# Designing a minibinder for a VRR-NUC domain

An exposed strand edge needs hydrogen-bond partners, while the aromatic and aliphatic side chains beside it need a nonpolar cover of matching shape. A binder faces both demands at this site on a VRR-NUC domain-containing protein from Christensenella.

Target sequence: MKREAALERKLVREIEKIGGLCWKFTSPNTPGVPDRVCIMPDGAVVFVEMKAEFGRLSNIQKYRREQLKTRNADIRIVKGETALVEFIAEVQKRYAV

Starting binder, 63 residues: MEEEIRAVMERNGLDRKPPSVREEVIRQAKRGLRNGEITMSVEFTPEVMEALIEVIRILARAQ

Here is the predicted structure of the unmutated complex.
């Protein structure tokens, strides 16, 4: 079982390996926003909320996700190591050169 | 570039908000590219989010 911080470090490392960027994202006056914004090698922007395996979205996180998904944004919830590995595999397949 | 960014702001309705909103979007897009961190001091609504995404893409291409 991995803690959220360890999973977040793995996300950053793996995104950087493919030539992407994974930036810290905070919005103090808007609770529930995703923790990270990733910039992919082609310029695509993906917001990522990292959760530990048994972590749950709070009600404010659920509300915010739904509010933000009404536009063109790519917003992902990555819960646990299995989901993280699957997300990284998806990204690697898309951006393999 | 300034014209593309102005169009982004208009498309997302930020021209009808206080100037500090679009100024913060631009400032934070630049900060992300320079320092790898974004801290939005204005309410992060869907309109602000879309504008931020588009401004990041515009500025990243100019790099």
């Amino acid at each position: 079982m991995k803690r959220e911080a360890a999973l977040e470090r793995k996300l950053v490392r793996e995104i950087e390996k493919i030539g992407g960027l994974c930036w810290k994202f905070t919005s103090p006056n808007t609770p529930g926003v995703p923790d990270r914004v990733c910039i992919m090698p082609d310029g695509a922007v993906v917001f990522v909320e990292m959760k530990a395996e048994f972590g749950r979205l709070s009600n404010i996180q659920k509300y915010r996700r739904e509010q933000l998904k009404t536009r063109n944004a790519d917003i992902r919830i990555v819960k646990g190591e299995t989901a993280l590995v699957e997300f990284i595999a998806e990204v690697q397949k898309r951006y393999a050169v | 570039m300034e014209e593309e960014i102005r169009a982004v702001m208009e498309r997302n309705g930020l021209d009808r908000k206080p100037p500090s909103v679009r100024e913060e979007v631009i400032r934070q897009a630049k900060r992300g590219l320079r320092n790898g961190e974004i801290t939005m001091s204005v309410e992060f609504t869907p309109e602000v989010m879309e504008a931020l995404i588009e401004v990041i893409r515009i500025l990243a291409r100019a790099q």

Binder residues 36 to 40 pair with the backbone of target Lys24 and Thr26. The binder's second helix meets target Trp23, while its Phe44 and third helix cover the surface around target Phe47 and Leu68.

All structures and outcomes here are computed, and none has been confirmed by experiment. Each mutant is compared with the parent sequence, the best design up to that point.

## Met49Phe

Does Met49Phe bind the target more tightly than the parent sequence? No, predicted binding is weaker.

Both side chains reach from the third helix to target Phe47, Leu68 and Ala73. Elsewhere, the binder gains a hydrogen bond to target Gly43 but loses polar links to Thr26, Ser27 and Arg71. The rigid ring may fit less well than flexible methionine, which stays.

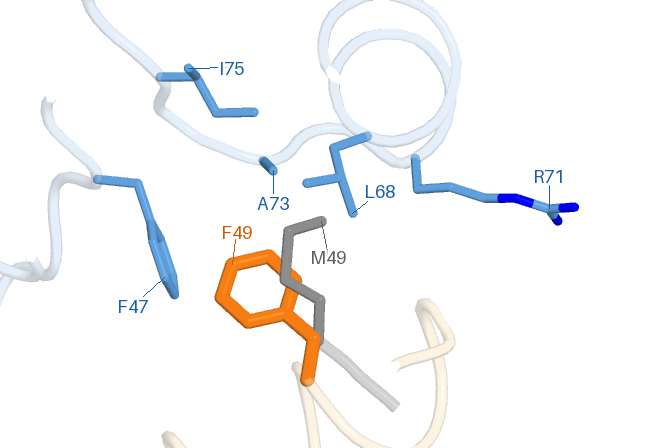
Met49Phe, with the old side chain gray, the new one orange, and target residues including Phe47, Leu68 and Ala73 blue. The close-ups each come from a single predicted structure, whose polar contacts are dashed; a bond that most other predictions lack is treated as absent in the text.

## Gly32Phe and Glu50Trp

Are Gly32Phe and Glu50Trp harmful or helpful to the complex? Very harmful, according to the prediction.

In the parent sequence, Gly32 grazes target Trp23 and Glu50 forms a salt bridge with target Arg71. The mutant cannot be placed reliably. Crowding and loss of the charge pair are both plausible causes, but their effects cannot be separated. Neither mutation is kept.

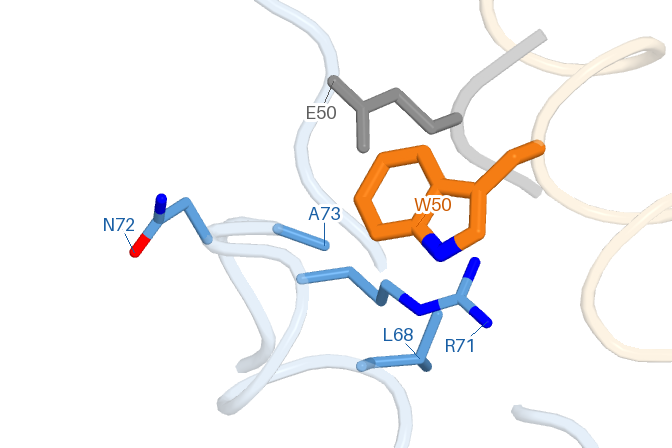
Glu50Trp with target Leu68, Arg71, Asn72 and Ala73.

## Thr39Val and Ser41Glu

Do Thr39Val and Ser41Glu make the binder stick better? Yes, they improve predicted binding, and both enter the parent sequence.

On the binder strand, valine gives up threonine's hydrogen bond to target Thr26 but still rests against Pro28. In the following loop, Glu41 keeps the backbone hydrogen bond to target Asn29. Binder Arg57 also gains one to the backbone of target Gly43. A nonpolar neighbor may suit the proline ring, although either mutation could account for the gain.

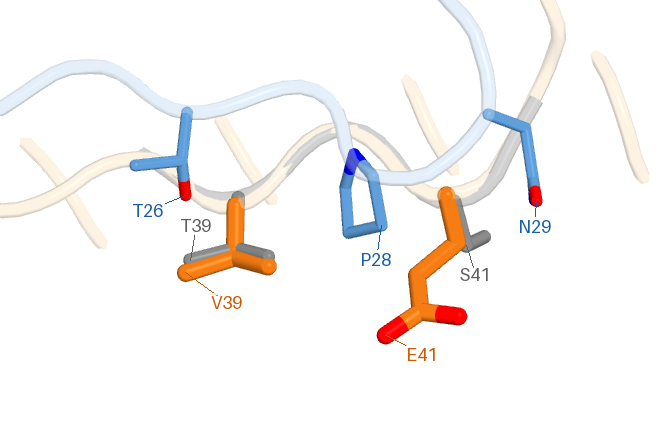
Thr39Val and Ser41Glu with target Thr26, Pro28 and Asn29.

## Val39Pro and Met49Phe

What is the verdict on Val39Pro with Met49Phe? Strongly unfavorable: modelled binding is far weaker, and both are dropped.

The mutations alter the partners of target Pro28 and the Phe47 patch, and no dependable bound structure emerges. Met49Phe alone does less damage in the starting binder, which suggests that proline adds to the harm, perhaps by distorting the pairing strand.

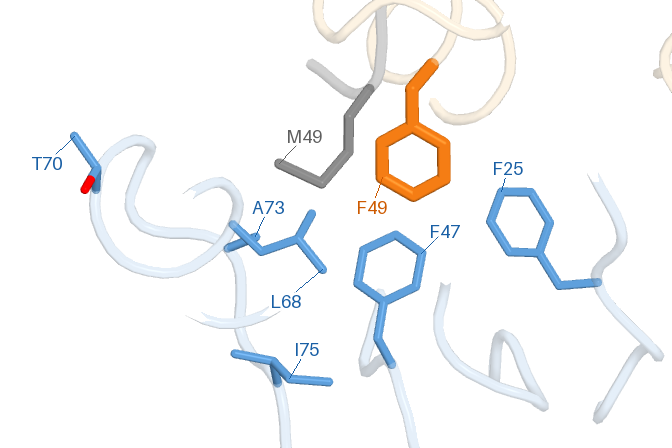
Met49Phe with target residues including Phe25, Phe47, Leu68 and Ala73.

## Leu33Met

Is Leu33Met likely to harm binding? No, it is predicted to help, and it joins the parent sequence.

Both residues lie against target Trp23 from the second helix. With methionine, the backbone of binder Gly32 gains a hydrogen bond to Trp23 and binder Ile56 reaches target Val45, though the bond to target Gly43 disappears. An unbranched chain may let the helix settle better against the indole ring.

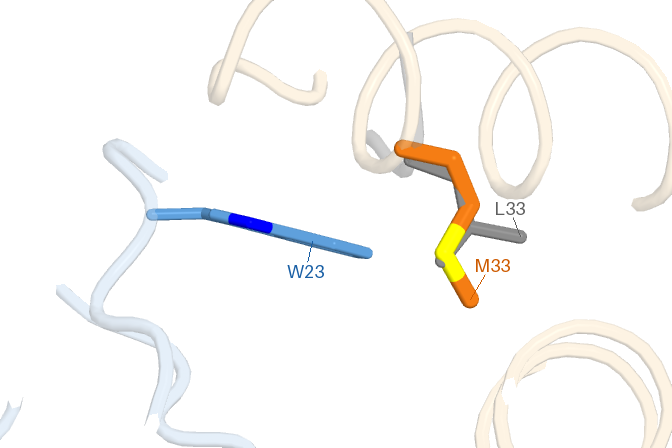
Leu33Met with target Trp23.

## Ala60Leu

Does the Ala60Leu mutant hold the target more tightly? Yes, computed binding is tighter, so Leu60 is carried forward.

Near the end of the third helix, alanine makes no consistent contact, whereas leucine just reaches target Leu21 and Ile39. Binder Arg57 regains its bond to target Gly43, while binder Ile56 loses target Ile39 and Val45. Wider nonpolar coverage may explain the benefit, though the new contacts are light.

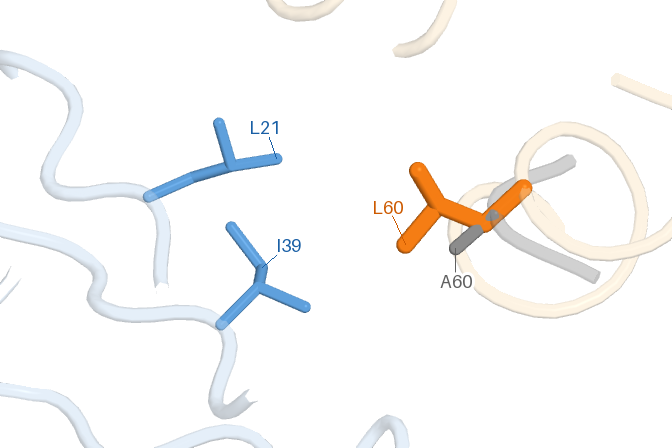
Ala60Leu with target Leu21 and Ile39.

## Val39Pro and Met40Glu

Do Val39Pro and Met40Glu help or hurt the complex? They are predicted to hurt it badly and are discarded.

Binder Val39 normally meets target Pro28, while Met40 lies against target Phe25 and Ser27 and bonds to the Thr26 backbone. The mutant has no trustworthy placement. Proline could bend the strand, and glutamate would bring charge to an aromatic surface; either might suffice.

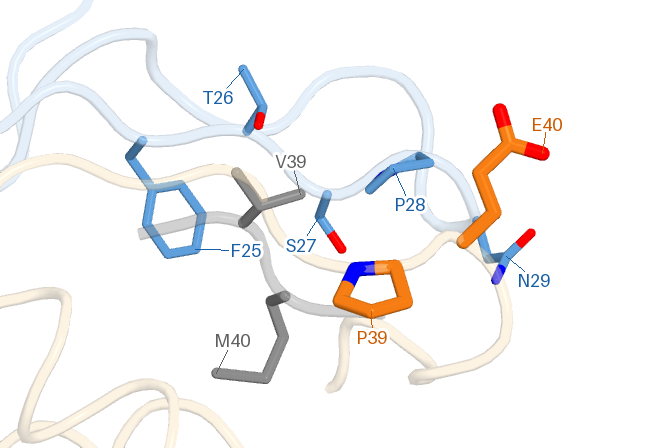
Met40Glu and Val39Pro laid onto the earlier design's pose, with target residues Phe25 through Asn29.

## Leu60Glu

Does Leu60Glu improve the binder's grip? No, it worsens predicted binding, and leucine stays.

Glutamate still brushes target Leu21 and Ile39, and now Gly43 as well. Binder Glu50 gains hydrogen bonds to target Thr70 and Asn72, while binder Glu47 loses its salt bridge to target Arg71. A carboxylate is probably costly to strip of water beside two aliphatic side chains.

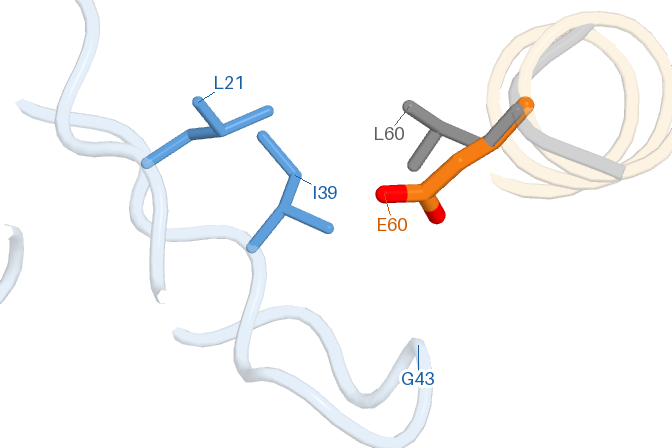
Leu60Glu with target Leu21, Ile39 and Gly43.

## Asn12Gln

What is the binding verdict on Asn12Gln? Indifferent: no real change is predicted, and the parent sequence stands.

Asparagine in the first helix only skims target Arg71, and glutamine has no stable contact. The third helix gains contacts with target Thr70 but loses the Arg71 salt bridge and some packing on Phe47. Position 12 appears peripheral, and that bridge seems replaceable.

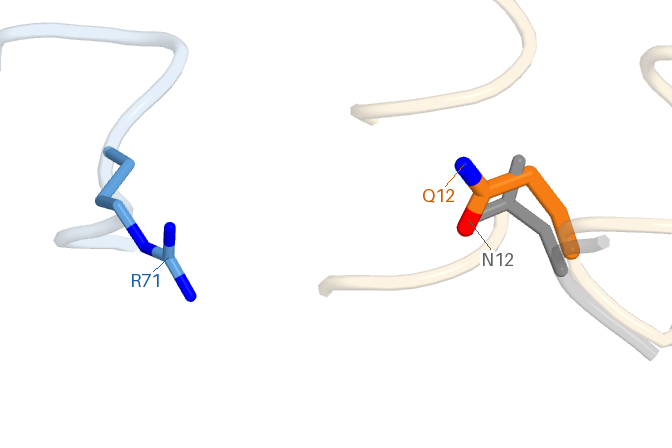
Asn12Gln with target Arg71.

## Pro46Ser

Is Pro46Ser likely to be harmful? No, it is expected to be neutral, and proline is retained.

At the start of the third helix, proline sits against target Gln67, Leu68 and Arg71, whereas serine only grazes Gln67, Leu68 and Thr70. Binder Glu47 loses its salt bridge, but Glu50 gains a hydrogen bond to target Asn72, possibly compensating.

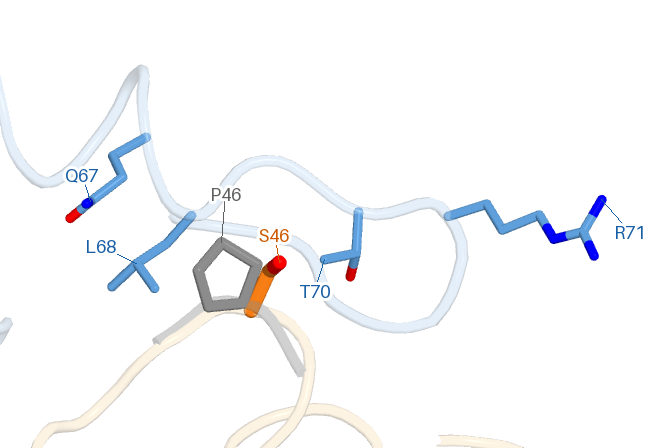
Pro46Ser with target Gln67, Leu68, Thr70 and Arg71.

## Met33Tyr and Met49Phe

Do Met33Tyr and Met49Phe give tighter binding? No, modelled binding is weaker, so both methionines remain.

Tyrosine keeps target Trp23 and adds Leu21, and phenylalanine retains the partners of Met49. Binder Leu52 gains target Phe25, while Met40 loses its packing on target Ser27. Since Met49Phe is unfavorable alone, tyrosine's own effect is unresolved.

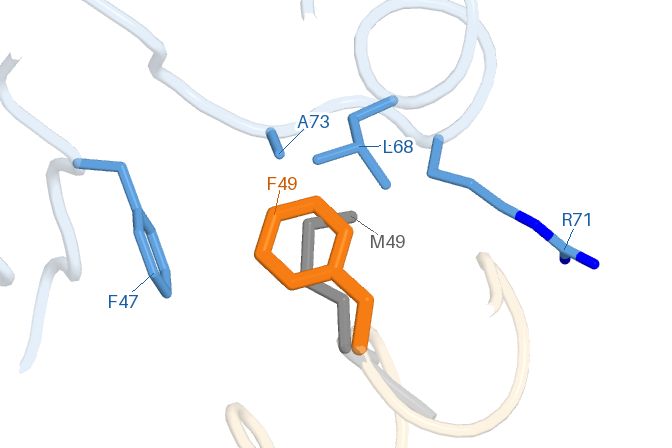
Met49Phe with target Phe47, Leu68, Arg71 and Ala73.

## Met33Leu and Met40Phe

Is Met33Leu with Met40Phe helpful or harmful? Harmful in the prediction, and neither is adopted.

Leu33 still meets target Trp23 but reverses a favorable mutation. Phe40 preserves the backbone hydrogen bonds to target Thr26 and Ser27, yet loses contact with Phe25. Both changes may contribute, and an aromatic residue evidently need not pack against a nearby ring.

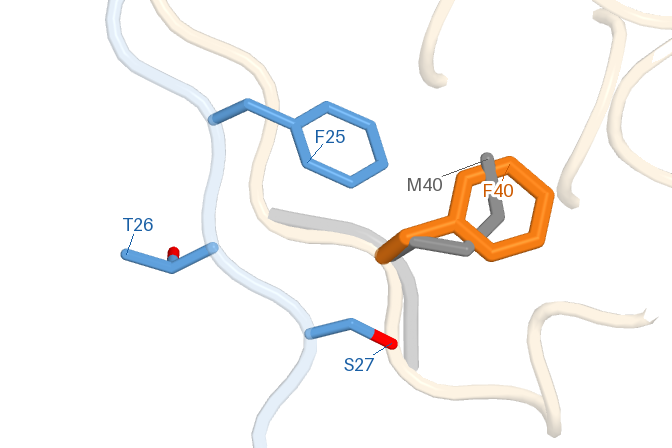
Met40Phe with target Phe25, Thr26 and Ser27.

## Gly32Leu

Does Gly32Leu make the binder stick better? No, predicted binding is far worse, and glycine stays.

Leucine presses on target Trp23, which glycine only skims, but binder Met33 and Ile56 both lose that ring. Glycine probably leaves room for the tryptophan to nestle between two binder helices, and leucine fills that space.

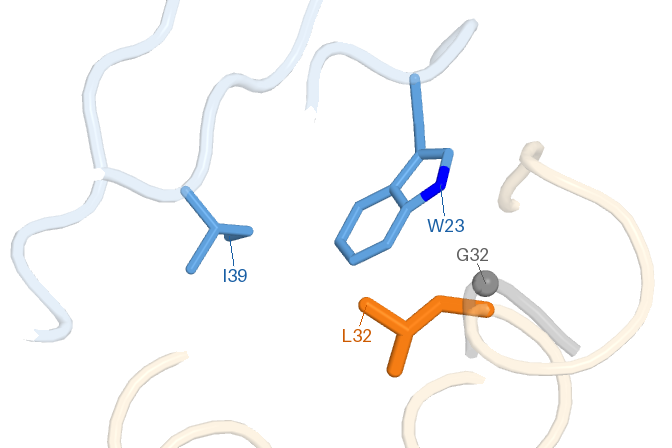
Gly32Leu with target Trp23 and Ile39.

## Ala29Ile

How does Ala29Ile fare? Unfavorably: computed binding is weaker, so alanine is kept.

Either residue makes only glancing contact with target Trp23 from the second helix. Binder Ile56 gains target Ile39, and Met40 loses its packing on target Ser27. These small shifts do not explain the result.

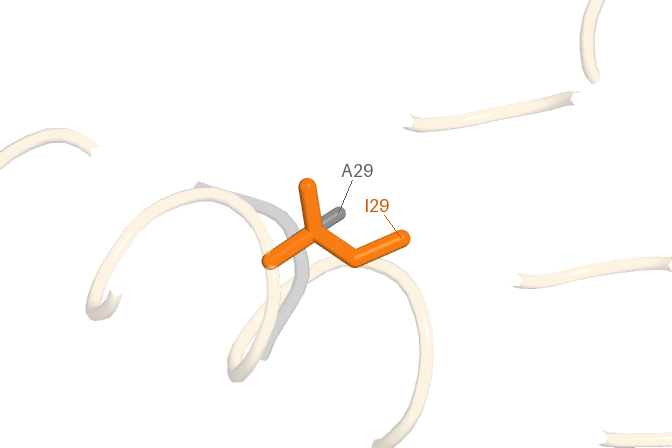
Ala29Ile, with no target residue close enough to be drawn.

## Glu41Thr

Is Glu41Thr likely to damage binding? No, it is predicted to be neutral, and the parent sequence is unchanged.

The hydrogen bond to target Asn29 persists, although binder Met40 again loses its packing on target Ser27. Position 41 interacts through a backbone bond, which probably explains its tolerance.

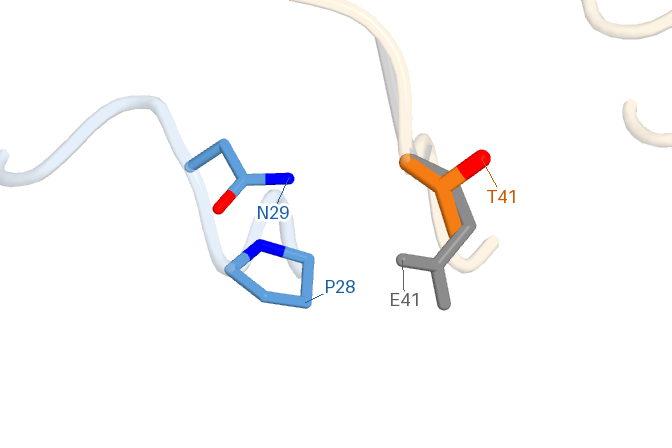
Glu41Thr with target Pro28 and Asn29.

## Met40Ala

Does Met40Ala bind more tightly than the parent sequence? No, predicted binding is far weaker, and methionine stays.

No reliable complex is obtained. Alanine could in principle make the same backbone hydrogen bonds, so the likely cause is loss of the long side chain that covers target Phe25.

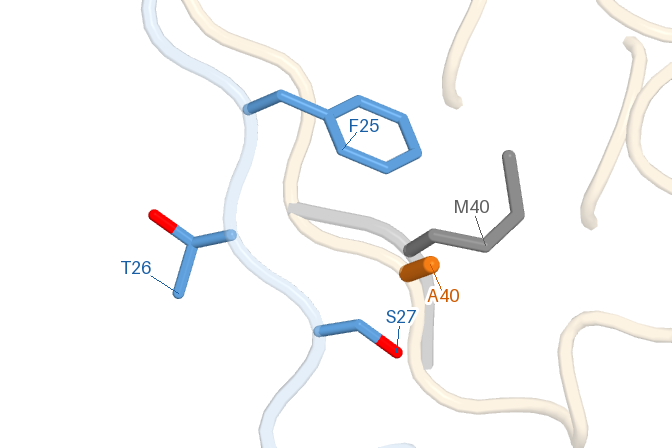
Met40Ala with target Phe25, Thr26 and Ser27.

## What the target wants

The best design of the series carries Leu33Met, Thr39Val, Ser41Glu and Ala60Leu. It has a confidently modelled interface and is predicted to bind far better than the starting binder.

Final sequence: MEEEIRAVMERNGLDRKPPSVREEVIRQAKRGMRNGEIVMEVEFTPEVMEALIEVIRILLRAQ

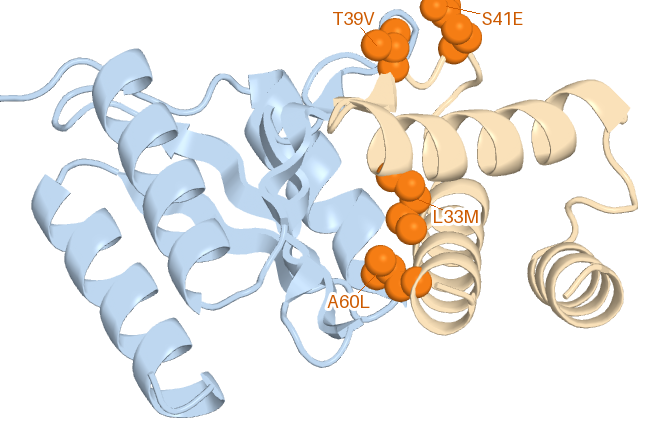
The final complex, with the target pale blue, the binder pale orange and the side chains that differ from the start as orange spheres.

The predictions favor a binder strand paired with target Lys24 and Thr26, flanked by flexible nonpolar side chains: Met33 against target Trp23, Met40 against Phe25, and Met49 against Phe47 and Leu68. Binder Ile38, Phe44, Ile53 and Ile56 complete the modelled core, although no mutant tests them.

On the binder, the predictions also favor glycine at 32, alanine over isoleucine at 29, leucine at 60, and Val39 introduced together with Glu41. Positions 12, 41 and 46 tolerate the polar replacements tried. The changes to avoid are bulk at 32, truncation at 40, phenylalanine at 49 and negative charge at 60. Proline at 39 and glutamate or phenylalanine at 40 also look unfavorable, though that evidence comes only from paired mutations.